# Point mutations in a minibinder against XisI

The target is the XisI protein from Nostocales; the sequence used may represent one domain of it. Its binding site combines a largely nonpolar patch, formed by a helix and the preceding loop, with a polar loop bordered by hydrophobic side chains.

Target sequence: MDTQSITVTNQTVEDSHNTVEAPIKETYRKLITEVLSAHADLPEDNLQIKIVTIFDTHSDRYQLLRTGWNGSKHIFNPILHVDIIEDKVWIQINKTDIEIGEEFAKVGIPKSNIVLGLIPPHLRAYNPEYCIL

Starting minibinder, 72 residues: MPYEDLTEEERQARHRANMDKVLEYAARNRPELTRQEVLQIGAEAYPETDEEIERAIDNYLAGGYVPLGRRR

Co-folded model of the target and the binder:
């Protein structure tokens, strides 16, 4: 939190205002990582395949990666990818049967702040409850 | 009129009309697919006939789709 605020900069009594602004993004980071983590690291019959998390809270990029071997086939690809961009949660890749937008909504991220980035902009109005950007 | 001569608005309108066909097909024939999945299939493949739609669905399910066991 105090990466810059309590400063240094002769910060006035407004330090509490700066702190209040940070919580919404931090809340989304927490919720996204909790939801995605629930889908990773579960036991599978094929012990050579794992679903692992890749979370970068610095750039707000959050991913599930499927990695391993199915026989002689090398498996290495993202199956879910989410960004936070300008206060919106962007679903960029979903190659799973998870309704991830619904799961985000259930934990408190309003659909109006979720963009279906895996759909071209001119088709996003087919899901008008989501943010249309 | 050739596709490259269309305005962006005209191209988008054709894409939406095509997508309506894809959504109708999937609602009748593949009710197990979510609306988001169907939109993604139609946007990526741009299938125009029922045969093309079915092939696009099969390709989607075969190429990188990962059911995580929520189907119960």
């Amino acid at each position: 939190m105090d990466t810059q605020s309590i400063t240094v900069t002769n910060q006035t009594v407004e330090d509490s205002h700066n702190t209040v602004e940070a919580p919404i993004k931090e809340t989304y980071r927490k919720l996204i990582t909790e939801v995605l983590s629930a889908h990773a690291d579960l036991p599978e019959d094929n012990l050579q395949i794992k679903i692992v998390t890749i979370f970068d809270t610095h750039s707000d990029r959050y991913q599930l990666l499927r990695t391993g071997w199915n026989g002689s086939k090398h498996i290495f690809n993202p199956i879910l990818h989410v960004d936070i961009i300008e206060d919106k949660v962007w679903i960029q890749i979903n190659k799973t049967d998870i309704e991830i937008g619904e799961e985000f909504a259930k934990v408190g991220i309003p659909k109006s702040n979720i963009v279906l980035g895996l759909i071209p902009p001119h088709l996003r109005a087919y899901n008008p409850e989501y943010c249309i950007l | 009129m050739p596709y490259e001569d269309l305005t962006e608005e005209e191209r988008q309108a054709r894409h939406r009309a095509n997508m309506d066909k894809v959504l109708e097909y999937a609602a009748r024939n593949r009710p197990e697919l979510t609306r988001q999945e169907v939109l993604q299939i139609g946007a990526e493949a741009y299938p125009e006939t029922d045969e093309e739609i079915e092939r696009a669905i099969d390709n989607y399910l075969a190429g990188g789709y990962v059911p995580l066991g929520r189907r119960r």

The binder's first two helices cover target Leu118, Ile119, Pro120, His122, Leu123 and Tyr126, while its C-terminal loop runs along target Lys95 to Ile98. Each step makes one binder mutation in the template, the best design so far. All structures and binding effects are computed predictions, not experimental measurements.

## Step 1: Ala43Gly

Ala43Gly leaves predicted affinity about the same. In binder helix 2, alanine rests against target Pro120, whereas glycine only grazes Pro120 and Leu123. Binder Val66 also loses contact with target Ile79. The methyl group appears to contribute little, and the template keeps alanine.

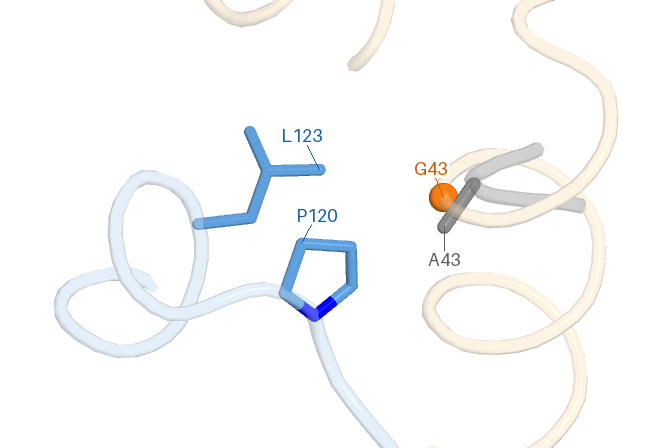
Ala43Gly, with the old side chain in gray, the new residue in orange, and target Pro120 and Leu123 in blue. Only one of the repeated predictions is pictured each time, with dashes for its possible hydrogen bonds; the text follows the consensus of the predictions, so the two can differ.

## Step 2: Gln40Phe

With Gln40Phe, the modelled interaction is essentially unchanged. Both side chains lie against target Leu118 from helix 2. The aromatic ring finds no additional packing partner, which may explain why greater hydrophobicity brings no benefit. Glutamine stays.

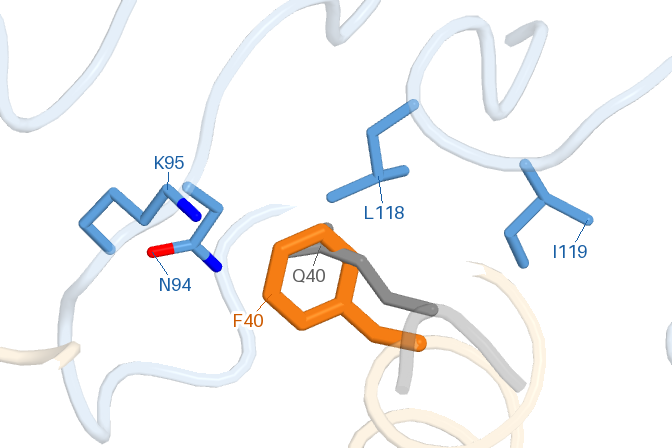
Gln40Phe beside target Asn94, Lys95, Leu118 and Ile119.

## Step 3: Leu39Ala

Leu39Ala comes out far behind in the prediction. The helix 2 leucine bridges target Ile119 and Tyr126; with alanine, the binder cannot be placed reliably on the target. Truncation probably removes a central hydrophobic anchor, and leucine is retained.

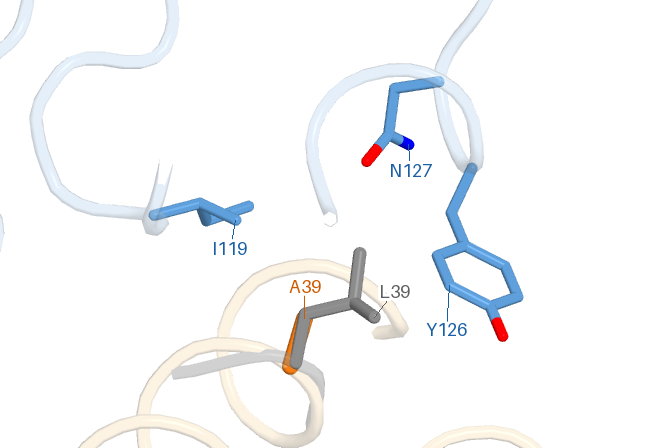
Leu39Ala with target Ile119, Tyr126 and Asn127.

## Step 4: Gly64Glu

Gly64Glu makes no appreciable difference to predicted binding. Glycine in the binder's C-terminal loop only brushes target Lys95, while glutamate lies against target Asn77. The new charge forms no salt bridge and seems merely tolerated, so the template is unchanged.

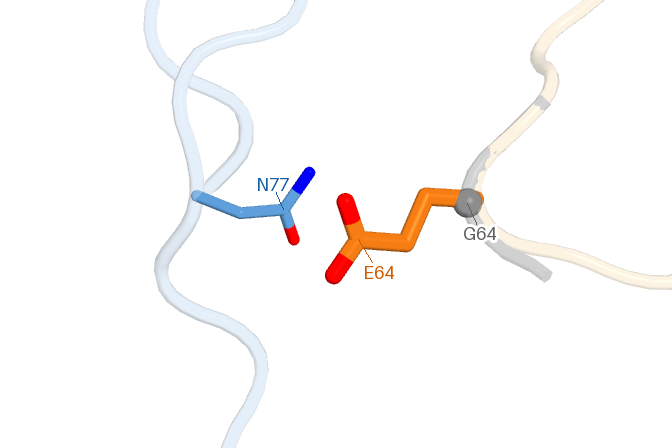
Gly64Glu near target Asn77.

## Step 5: Asp20Arg

Predicted affinity falls with Asp20Arg. Aspartate in helix 1 hydrogen-bonds to target Tyr126, which arginine scarcely contacts. Binder Met19 gains packing against target Leu123, and binder Val66 a backbone hydrogen bond with target Asp97, but these apparently cannot replace the short carboxylate. Aspartate remains.

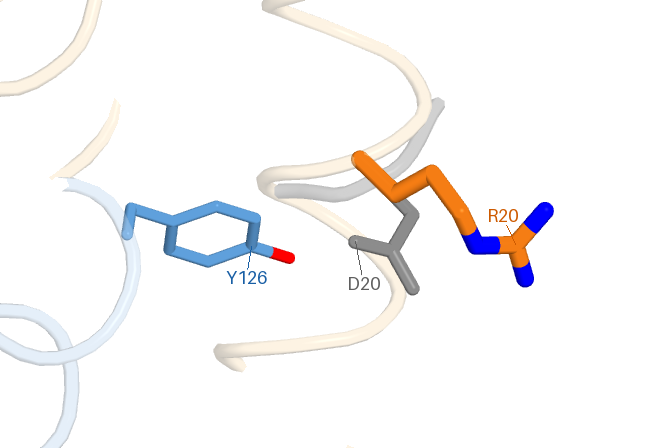
Asp20Arg and target Tyr126.

## Step 6: Tyr60Trp

The Tyr60Trp design is predicted to bind more tightly. Tyrosine in helix 3 makes only glancing contact with target Asn94, and tryptophan lightly touches both Asn94 and Lys95. Binder Val66 meanwhile loses its packing against target Ile79. The larger ring may fill the interface edge better, although these faint contacts do not explain the gain. Trp60 enters the template.

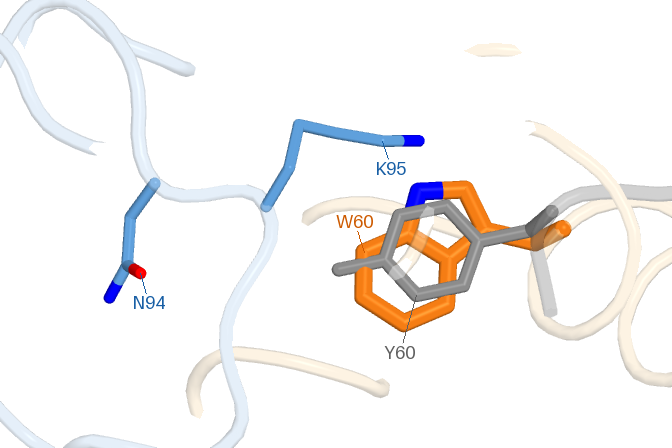
Tyr60Trp alongside target Asn94 and Lys95.

## Step 7: Gly63Asp

Adding Gly63Asp makes the modelled interaction stronger. Both loop residues hydrogen-bond through their backbone to target Lys95, so no new contact accounts for the result. Aspartate might restrict the flexible loop or complement the lysine's positive charge at a distance. Asp63 is carried forward with Trp60.

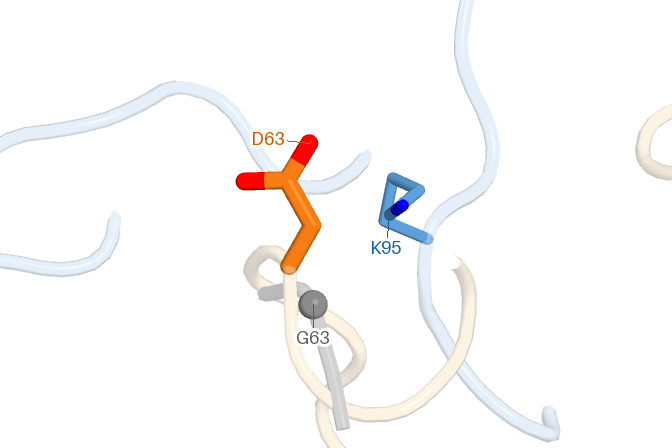
Gly63Asp next to target Lys95.

## Step 8: Ala43Val

The Ala43Val variant is predicted to bind more weakly. Valine still meets target Pro120, and binder Thr34 gains contact with target Glu99. Since glycine is tolerated here, a plausible reading is that a branched side chain crowds the close approach of helix 2. Alanine is kept.

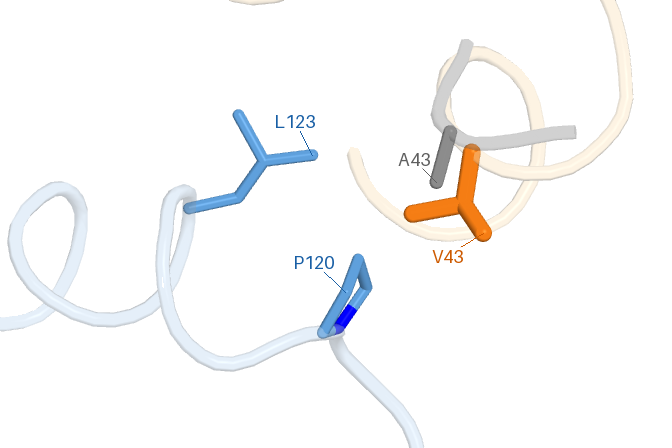
Ala43Val with target Pro120 and Leu123.

## Step 9: Asp63Glu

Asp63Glu comes out level with the template in the prediction. The backbone hydrogen bond to target Lys95 persists, although binder Arg35 loses its bond to the backbone of target Tyr126. Either acidic residue seems to serve, consistent with an effect of charge or loop stiffness more than reach. Asp63 stays.

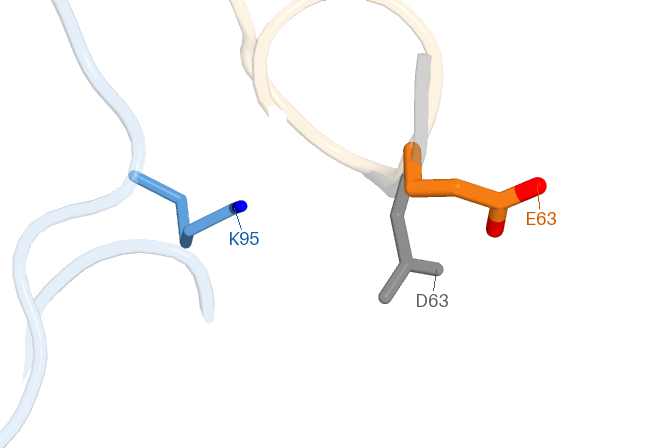
Asp63Glu near target Lys95.

## Step 10: Gln40Asn

Predicted affinity holds steady with Gln40Asn. The shorter amide still reaches target Leu118. Elsewhere, binder Arg16 gains contact with target Leu123, and binder Gln36 loses contact with target Leu116. Taken with the phenylalanine result, this suggests a permissive position. The mutation is not adopted.

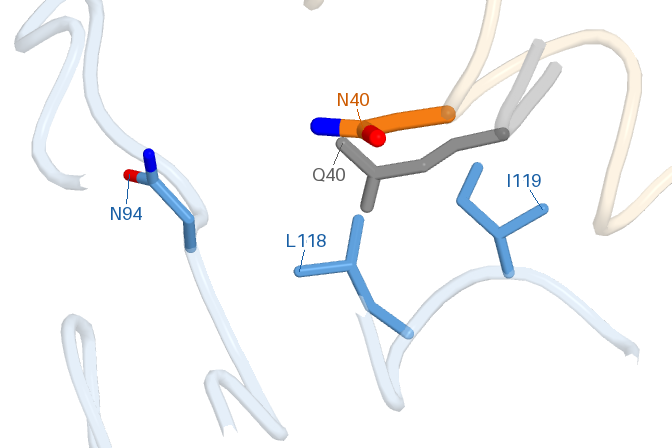
Gln40Asn among target Asn94, Leu118 and Ile119.

## Step 11: Trp60Phe

Trp60Phe weakens the modelled interaction. In the current template, tryptophan both lies against target Lys95 and forms a backbone hydrogen bond to it. Phenylalanine preserves only the packing, and binder Gln36 loses contact with target Leu116. The larger indole may hold the backbone in a better position, and it remains in the template.

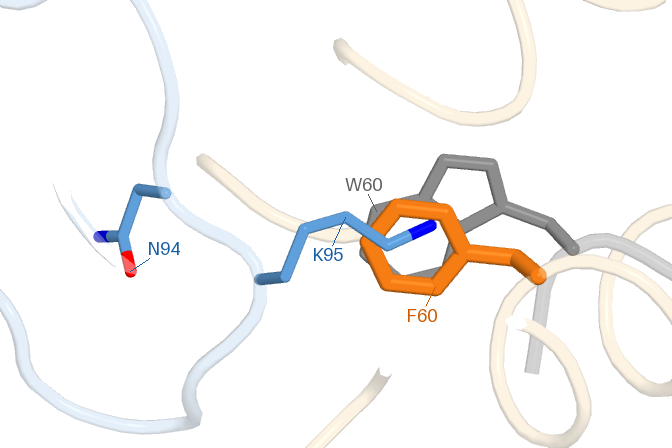
Trp60Phe beside target Asn94 and Lys95.

## Step 12: Tyr65Gln

With Tyr65Gln, predicted affinity falls sharply. The loop tyrosine lies across target Lys95, Thr96 and Asp97, all of which glutamine hardly reaches. Binder Asp63 also loses its backbone bond to target Lys95. Gains elsewhere, including a backbone bond between binder Val66 and target Asp97, apparently cannot offset losing the ring's broad surface. The mutation is discarded.

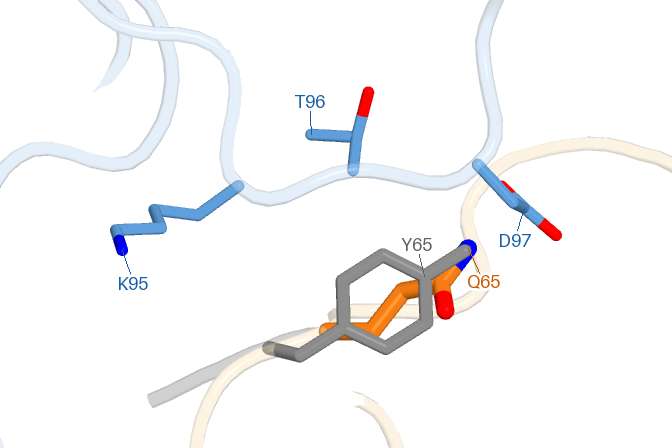
Tyr65Gln with target Lys95, Thr96 and Asp97.

## Step 13: Asp20Asn

Asp20Asn comes out behind in the prediction. Asparagine keeps a hydrogen bond to target Tyr126 and adds packing against it, so the contacts alone do not explain the loss. A charged carboxylate may accept the tyrosine's hydrogen bond better than a neutral amide, which also fits the arginine result. Aspartate is retained.

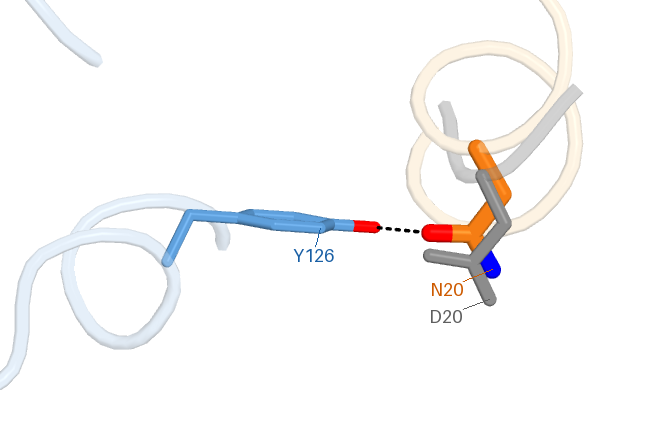
Asp20Asn next to target Tyr126.

## Step 14: Tyr65Phe

The Tyr65Phe design is predicted to bind about as well as the template. Phenylalanine covers target Lys95, Thr96 and Asp97 just as tyrosine does. Set against the glutamine result, this implies that the ring matters and the hydroxyl is dispensable. Tyrosine stays.

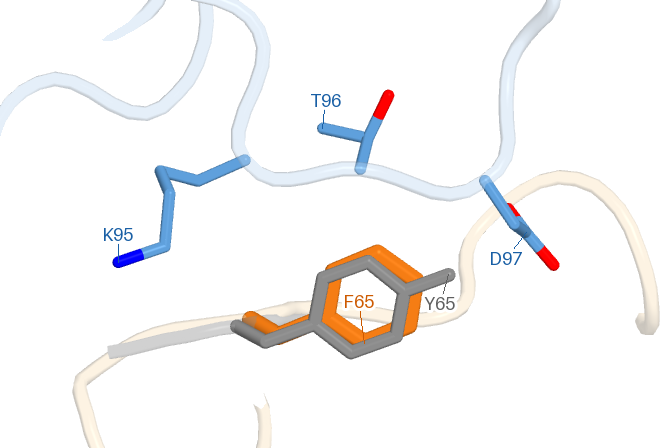
Tyr65Phe alongside target Lys95, Thr96 and Asp97.

## Step 15: Leu68Gln

The modelled interaction gets weaker with Leu68Gln. The loop leucine nestles among target Ile51, Thr96 and Ile98. Glutamine keeps the backbone hydrogen bond to target Asp97 but gives up this packing, probably because its polar amide suits the hydrophobic pocket poorly. Leucine remains.

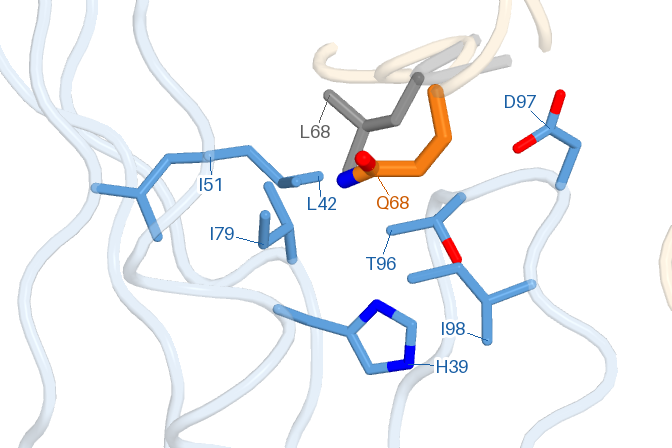
Leu68Gln and surrounding target residues, including Ile51, Thr96, Asp97 and Ile98.

## Step 16: Leu68Trp

Leu68Trp lowers predicted affinity. Tryptophan preserves leucine's contacts and also reaches target His39 and Ile79, so lost packing is not the explanation. The rigid indole may fit only with strain, in which case a wider contact surface need not help. The template keeps leucine.

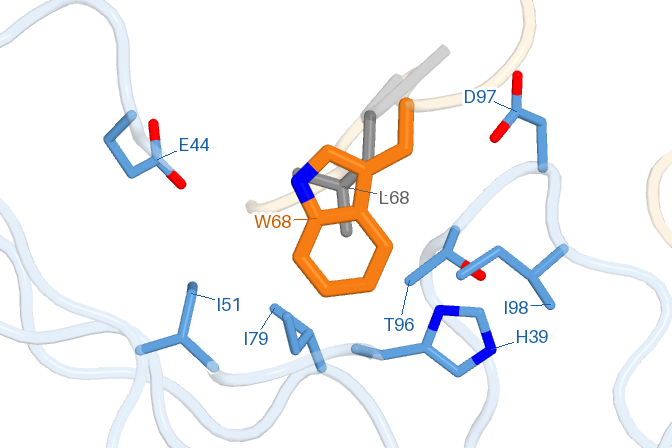
Leu68Trp amid target residues including His39, Ile51, Ile79, Thr96 and Ile98.

## Step 17: Leu23Lys

The Leu23Lys variant is predicted to bind more weakly. Both side chains contact target Tyr126 from helix 1. Binder Arg35, however, trades its hydrogen bond to that tyrosine's backbone for salt bridges with target Glu102 and Glu129. A positive charge beside the ring may disturb an arrangement that nonpolar leucine supports. Lysine is not adopted.

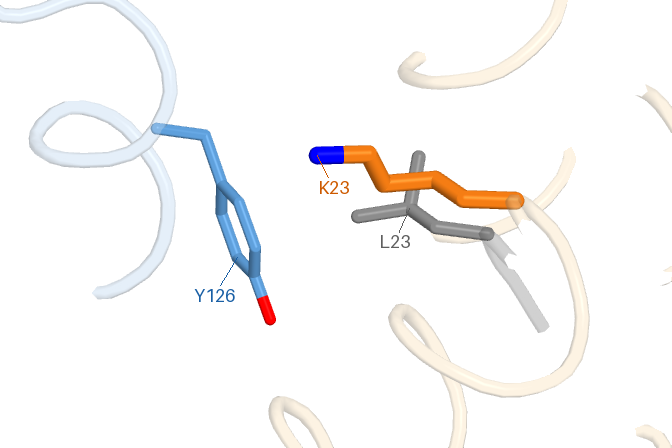
Leu23Lys beside target Tyr126.

## Step 18: Pro67Ser

Pro67Ser makes the modelled interaction much weaker. Proline has only marginal contact with target Asp97, whereas serine hydrogen-bonds to it, so direct contacts do not account for the drop. Proline probably shapes the binder loop, holding neighbouring Val66 and Leu68 ready to engage the target. It stays in place.

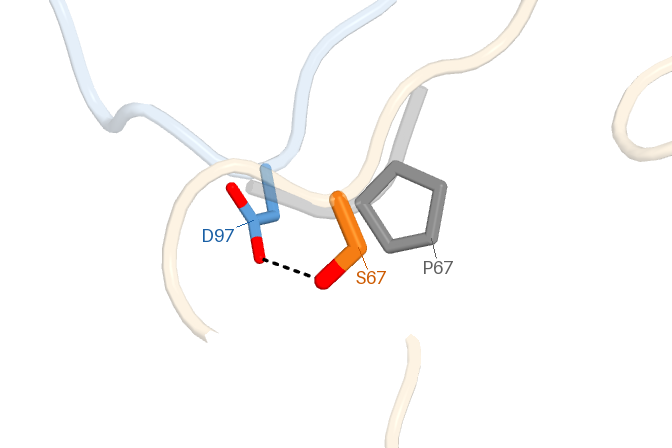
Pro67Ser near target Asp97.

## Step 19: Gly69Tyr

Gly69Tyr leaves predicted binding roughly unchanged. The loop keeps its backbone bond to target Asp97, and tyrosine adds a hydrogen bond to target His39 and packing against His39, Leu42, Asp97 and Ile98. Among other shifts, binder Gln36 and Leu39 lose contact with target Leu116 and Ile119, respectively. Gains and losses may cancel, and glycine is kept.

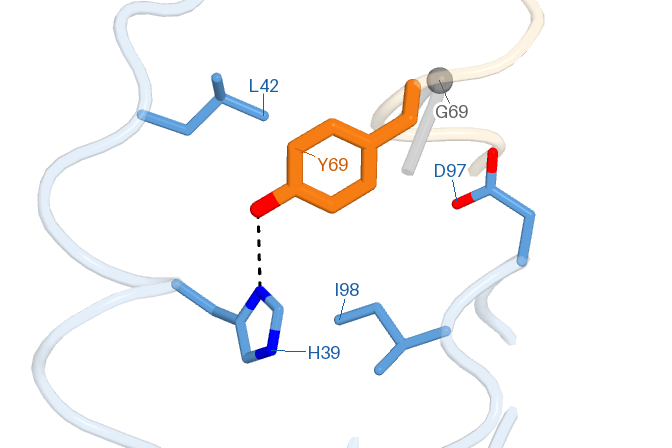
Gly69Tyr with target His39, Leu42, Asp97 and Ile98.

## Final design: Tyr60Trp + Gly63Asp

The best design carries Tyr60Trp + Gly63Asp. It comes out far ahead of the starting binder in the prediction, and its interface is modelled with confidence.

Final sequence: MPYEDLTEEERQARHRANMDKVLEYAARNRPELTRQEVLQIGAEAYPETDEEIERAIDNWLADGYVPLGRRR

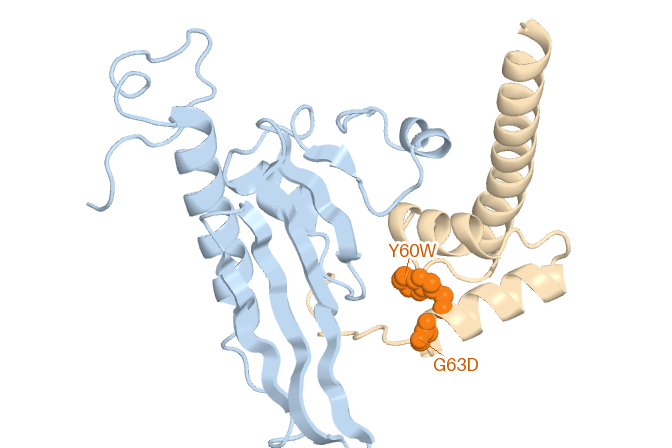
The final complex, with the target in pale blue, the binder in pale orange, and the Tyr60Trp + Gly63Asp side chains as orange spheres.

## What the predictions favor against XisI

Around target Tyr126, the predictions favor nonpolar packing from binder Leu39 and Leu23, together with a hydrogen bond from the carboxylate of binder Asp20. Binder position 43, facing target Pro120, is best kept small, while position 40 accepts an amide or an aromatic ring.

Along target Lys95 to Ile98, the favored binder has tryptophan at 60, an acidic residue at 63, an aromatic ring at 65, proline at 67 and leucine at 68. Backbone hydrogen bonds to target Lys95 and Asp97 fasten this segment. Binder positions 64 and 69 tolerate the larger side chains tried, without predicted benefit.

The predictions argue against truncating binder Leu39, replacing the ring at 65 with an amide, or exchanging Pro67 for a more flexible residue. Smaller penalties follow removal of the negative charge at 20, lysine at 23, valine at 43, a smaller ring at 60, and a polar or oversized residue at 68. Added contacts alone are a poor guide to predicted affinity at this site, where side-chain fit and loop shape appear to matter more.